Engineer: Which surface does this nanobody cover on its target, the tRNA modification protein TsaE from Alphaproteobacteria?

Target: METWGASELAGEAETAAAARRLAPLLRPGDCLLLSGEIGAGKSTFARALIRAALGDEEAEVPSPTFTLVQPYAAPVAEIWHADLYRLGDPGEVAELGLWEALEDGAICLIEWPERLEGSTPVGALHLHLQAGEHAHRLALSGPQAWRDRLEAAFDPV

Starting nanobody: QVQLQESGGGLVQAGGSLRLSCTYSGQTSSIIELGWFRQAPGKERETVATILVRTNFPQYADAVKGRFTISRDNAKDTVYLEMNSLKPEDTAVYYCASQSRSSGGGDFNNWGQGTQVTVSS

Analyst: It lies across exposed strands carrying Val69, Pro71 and Trp80, reaching nearby helices, loops and acidic residues such as Glu78 and Asp104. Numbering is sequential along each chain, with no antibody scheme. Every structure and outcome here is computed, without laboratory measurement.

Engineer: The first variant is I32L+T55S. Binder Ile32, in CDR1, rests on target Pro71, Tyr72, Ala73 and Glu78, while Thr55, in CDR2, touches target Trp80 and Gly97. What happens?

Analyst: Computed binding goes up, and this becomes the baseline. Leu32 keeps those contacts except Ala73, and Ser55 hydrogen-bonds to the backbone of target Leu96. That bond may help, but neither edit is tested alone.

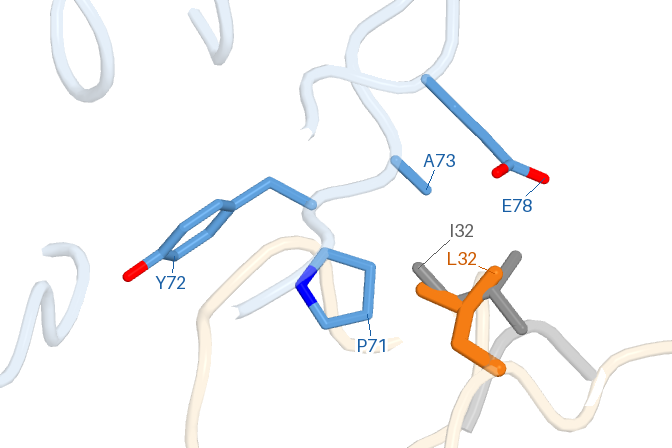
I32L beside target Pro71, Tyr72, Ala73 and Glu78, with the old side chain gray, the new one orange and target residues blue. Only one of the repeated predictions is pictured each time, with dashes for its possible hydrogen bonds; some don't hold up in repeat predictions, and the text doesn't count them.

Engineer: What about G104R in CDR3? Binder Gly104 only grazes target Leu54 and Ala73.

Analyst: Predicted affinity rises, so the edit joins the baseline. Arg104 forms salt bridges with target Asp56 and Glu58, and binder Gln99 gains a hydrogen bond to target Gln70. The long, positive side chain probably exploits an acidic loop that glycine cannot reach.

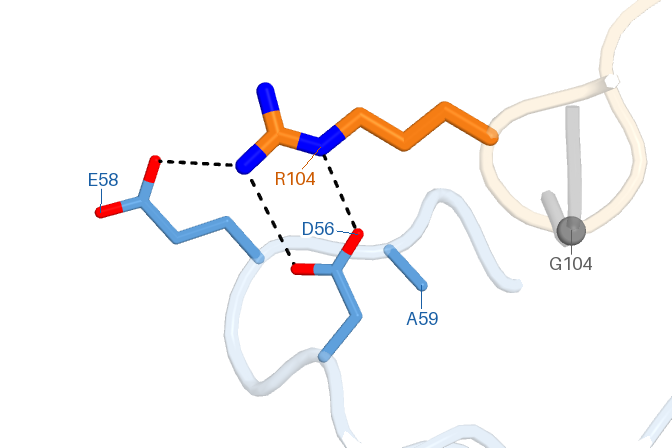
G104R with target Asp56, Glu58 and Ala59, the old binder overlaid on the new pose.

Engineer: In S55F+Q59I, binder Ser55 starts out bonded to the target's Leu96 backbone. Gln59, also in CDR2, contacts target Phe66 and Thr67 and hydrogen-bonds to the backbone of Leu68 and Val69. How does it fare?

Analyst: The modelled interface deteriorates sharply, leaving no reliable pose. Neither replacement side chain can hydrogen-bond, and phenylalanine adds bulk, so either could be responsible.

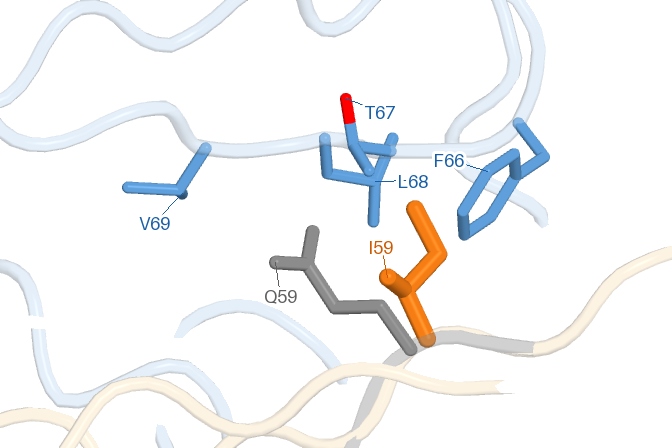
Q59I overlaid on the earlier design's pose, with target Phe66, Thr67, Leu68 and Val69.

Engineer: And R54D+Q59T? Binder Arg54, in CDR2, forms salt bridges with target Glu78 and Asp104 and leans on Trp80 and Ala101. Gln59 has those same backbone bonds.

Analyst: Predicted binding is greatly reduced, and the binder's placement becomes uncertain. Aspartate would face two like charges, and threonine may be too short for glutamine's bonds. This pair cannot separate the effects.

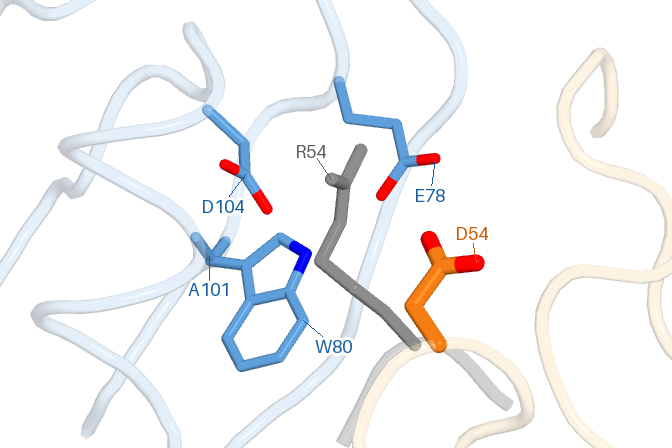
R54D overlaid on the earlier design's pose, with target Glu78, Trp80, Ala101 and Asp104.

Engineer: Binder Leu52, in CDR2, sits against target Val69, Pro71 and Trp80. What does L52Q do?

Analyst: Predicted affinity falls steeply, and no dependable pose emerges. Those three target side chains form a hydrophobic patch, where a polar amide would probably give up water without finding bonding partners.

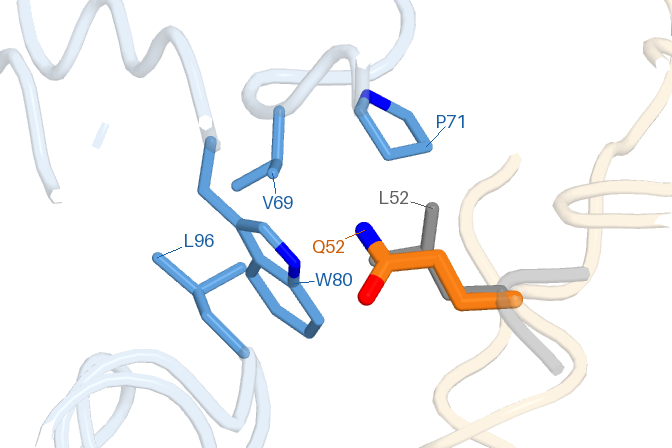
L52Q with target Val69, Pro71, Trp80 and Leu96.

Engineer: What about R54D alone, replacing the binder arginine that bridges target Glu78 and Asp104?

Analyst: Computed binding goes far down, again without a trustworthy pose. Reversing this charge is enough by itself, likely because attraction becomes repulsion and the Trp80 packing is lost. The separate effect of Q59T remains unknown.

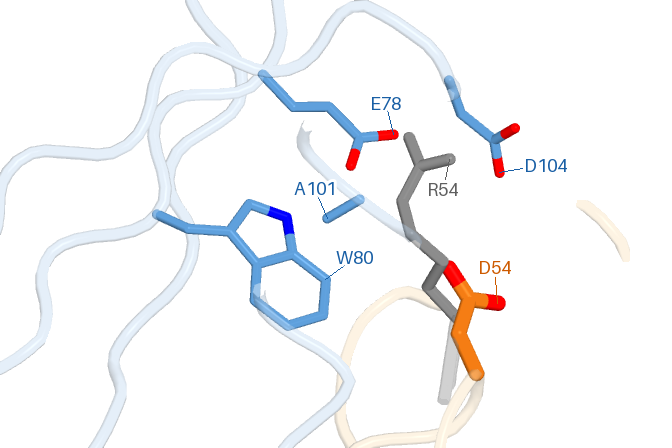
R54D with target Glu78, Trp80, Ala101 and Asp104.

Engineer: L52P changes the binder leucine lying on target Val69, Pro71 and Trp80. What is the result?

Analyst: Predicted binding is reduced, though less severely than with glutamine. Pro52 makes no consistent target contact. Being nonpolar seems insufficient: proline has little reach and may distort the backbone.

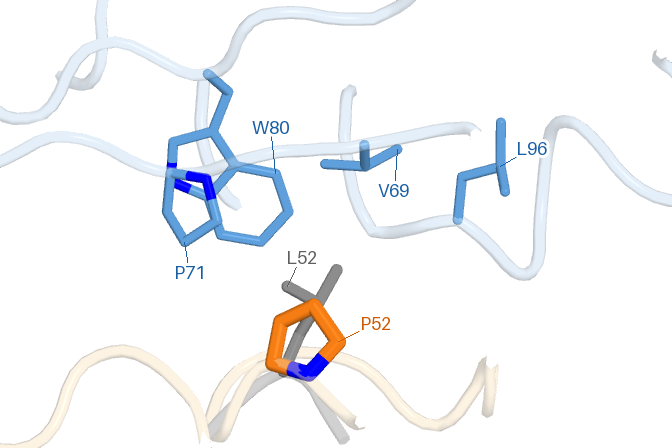
L52P with target Val69, Pro71, Trp80 and Leu96.

Engineer: Now F57E+G106L. Binder Phe57, in CDR2, packs against target Glu95 and Leu96, and Gly106, in CDR3, shares a backbone-to-backbone hydrogen bond with target Glu60. What follows?

Analyst: The modelled interface deteriorates badly, with no clear docking position. Glutamate would trade aromatic packing for a like charge near Glu95, while leucine could crowd the close backbone approach. Either might explain it.

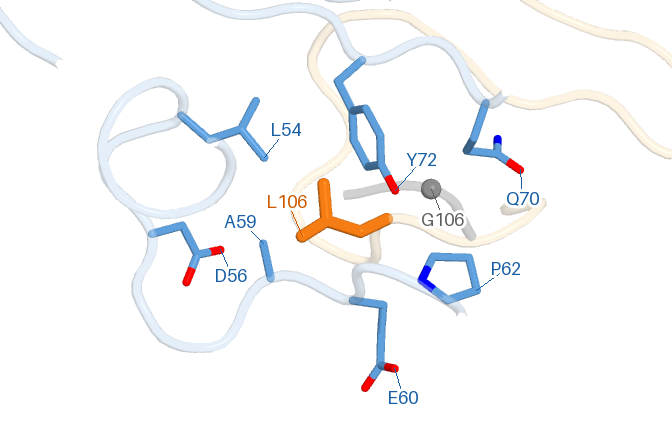
G106L overlaid on the earlier design's pose, with target residues including Ala59, Glu60 and Tyr72.

Engineer: How about S55K+G105A? Binder Ser55 bonds to the target's Leu96 backbone, and Gly105, in CDR3, brushes target Leu54, Ala59, Glu60 and Tyr72.

Analyst: There is a large fall in predicted affinity, and the pose is unresolved. Lysine may be too long for serine's place, or alanine may restrict a loop that needs glycine's flexibility.

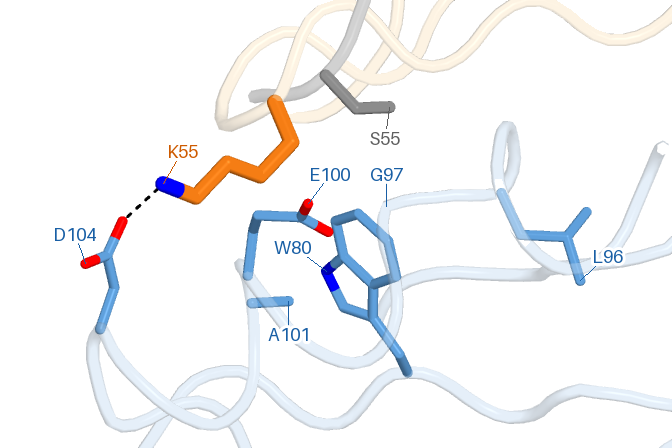
S55K with target residues including Trp80, Leu96, Glu100 and Asp104.

Engineer: L52H+R101K changes binder Leu52, on the hydrophobic patch, and CDR3's Arg101, which touches target Ala73 and forms a salt bridge with Glu78. What is predicted?

Analyst: Computed binding goes down heavily, with no credible pose. Lysine keeps the charge, so the polar histidine is the likelier cause, given glutamine's result there. A contribution from R101K cannot be excluded.

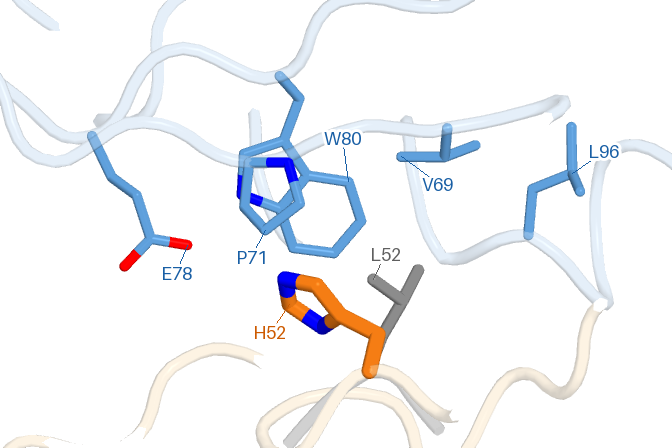
L52H with target Val69, Pro71, Glu78, Trp80 and Leu96.

Engineer: And L32D+G106S? In the baseline, binder Leu32 contacts target Pro71, Tyr72, Ala73 and Glu78, while Gly106 makes its backbone bond with Glu60.

Analyst: Predicted binding is much reduced, and the binder finds no settled position. Aspartate would put negative charge on a largely nonpolar surface beside Glu78. Serine might also disturb the loop, but the two effects are entangled.

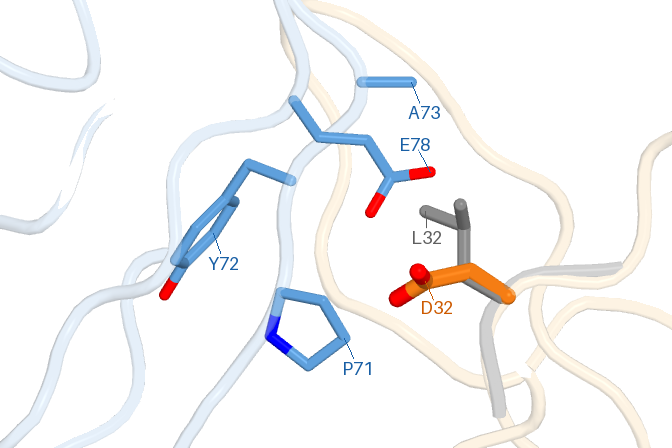
L32D overlaid on the earlier design's pose, with target Pro71, Tyr72, Ala73 and Glu78.

Engineer: Binder Gly105 has only glancing contact with target Leu54, Ala59, Glu60 and Tyr72. What does G105Y bring?

Analyst: The modelled interface deteriorates greatly. Tyr105 merely skims target Ala59 and Glu60, and neighbouring binder Arg104 loses both salt bridges. The ring probably forces the loop to rearrange without adding useful packing.

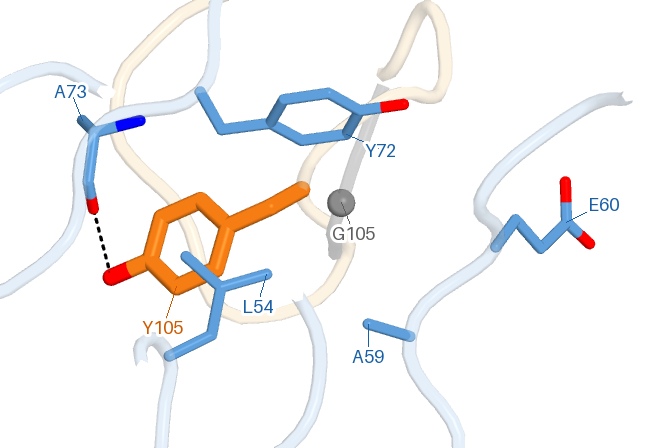
G105Y with target Leu54, Ala59, Glu60, Tyr72 and Ala73.

Engineer: Take L52I+S100T. Binder Leu52 covers target Val69, Pro71 and Trp80, whereas Ser100, in CDR3, has no persistent target contact. How does it compare?

Analyst: The modelled interface improves, and both edits enter the baseline. Ile52 keeps all three partners, and Thr100 still has none. Binder Ser55 gains packing on target Trp80, while Leu32 loses target Glu78 and Arg54 loses target Ala101. Isoleucine preserves the hydrophobic fit, but these contacts do not clearly explain the gain or show which edit supplies it.

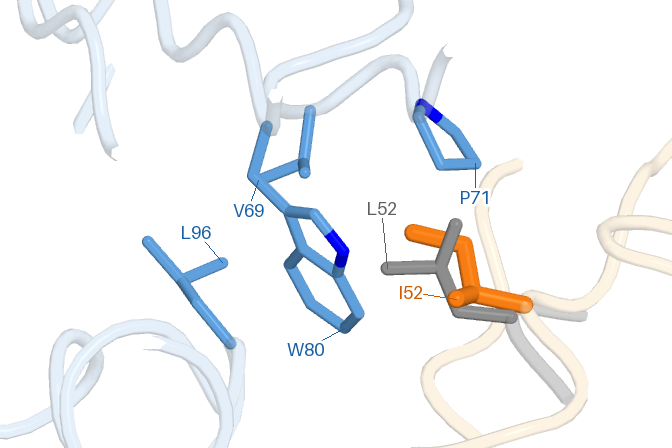
L52I with target Val69, Pro71, Trp80 and Leu96.

Engineer: What about T28I? Binder Thr28, in CDR1, makes no regular contact with the target.

Analyst: Predicted binding is essentially unchanged, so the baseline keeps threonine. Ile28 also stays clear of the target, presumably leaving its hydrophobic surface nothing to pack against.

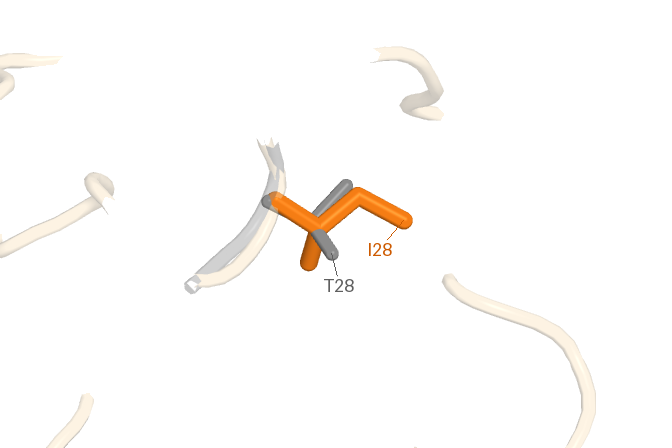
T28I, with no target residue close enough to draw.

Engineer: And G105E, at the binder glycine that lightly touches target Leu54, Ala59, Glu60 and Tyr72?

Analyst: Predicted affinity falls a long way. Glu105 holds no stable contact, binder Gly106 loses its bond to target Glu60, and Ile52 and Ser55 lose target Pro71 and Trp80, respectively. Repulsion from the acidic loop may contribute, but uncharged tyrosine also fares poorly, suggesting a need for glycine's small size or flexibility.

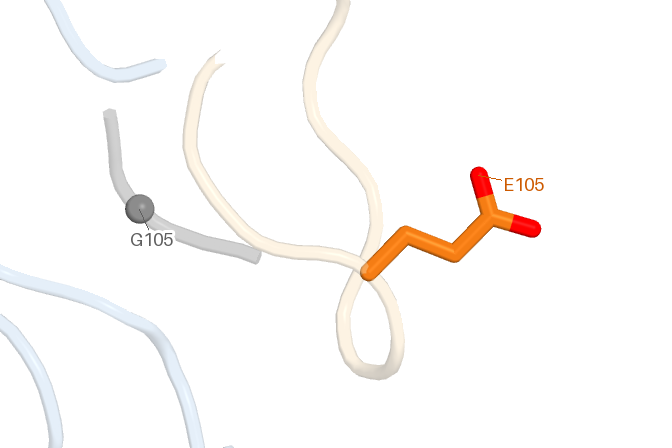
G105E with the old binder overlaid on the new pose and no target residue close enough to draw.

Engineer: Which design is best overall?

Analyst: The one carrying I32L+L52I+T55S+S100T+G104R. Its predicted binding is greatly improved over the start, and its interface is modelled with confidence.

Final nanobody: QVQLQESGGGLVQAGGSLRLSCTYSGQTSSILELGWFRQAPGKERETVATIIVRSNFPQYADAVKGRFTISRDNAKDTVYLEMNSLKPEDTAVYYCASQTRSSRGGDFNNWGQGTQVTVSS

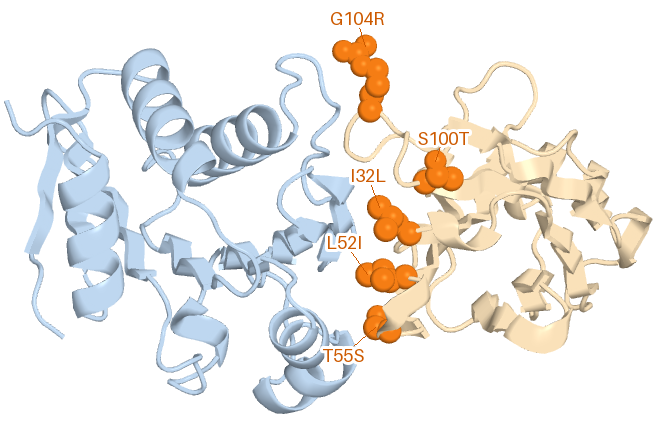
The whole final complex, target pale blue and binder pale orange, with side chains that differ from the start as orange spheres.

Engineer: What does this target want from a binder?

Analyst: The predictions favor a hydrophobic centre flanked by positive charges. Binder position 52 suits isoleucine or leucine against target Val69, Pro71 and Trp80, with Leu32 on target Pro71, Tyr72 and Ala73, and Phe57 on target Leu68, Glu95 and Leu96. Binder Arg54 pairs with target Glu78 and Asp104, Arg101 with Glu78, and Arg104 with Asp56 and Glu58.

They also favor keeping hydrogen-bonding side chains: binder Gln59 for the target's Leu68 and Val69 backbone, and Glu33 and Gln99 for target Gln70. Small residues suit binder position 55, beside target Trp80, and glycines suit 105 and 106, beside target Glu60. Evidence for 32, 55, 57, 59, 101 and 106 comes from paired edits, and for 33 and 99 from contacts alone.

The clearest things to avoid, by these predictions, are a polar residue or proline at binder position 52, negative charge at 54, and a bulky or acidic replacement for Gly105.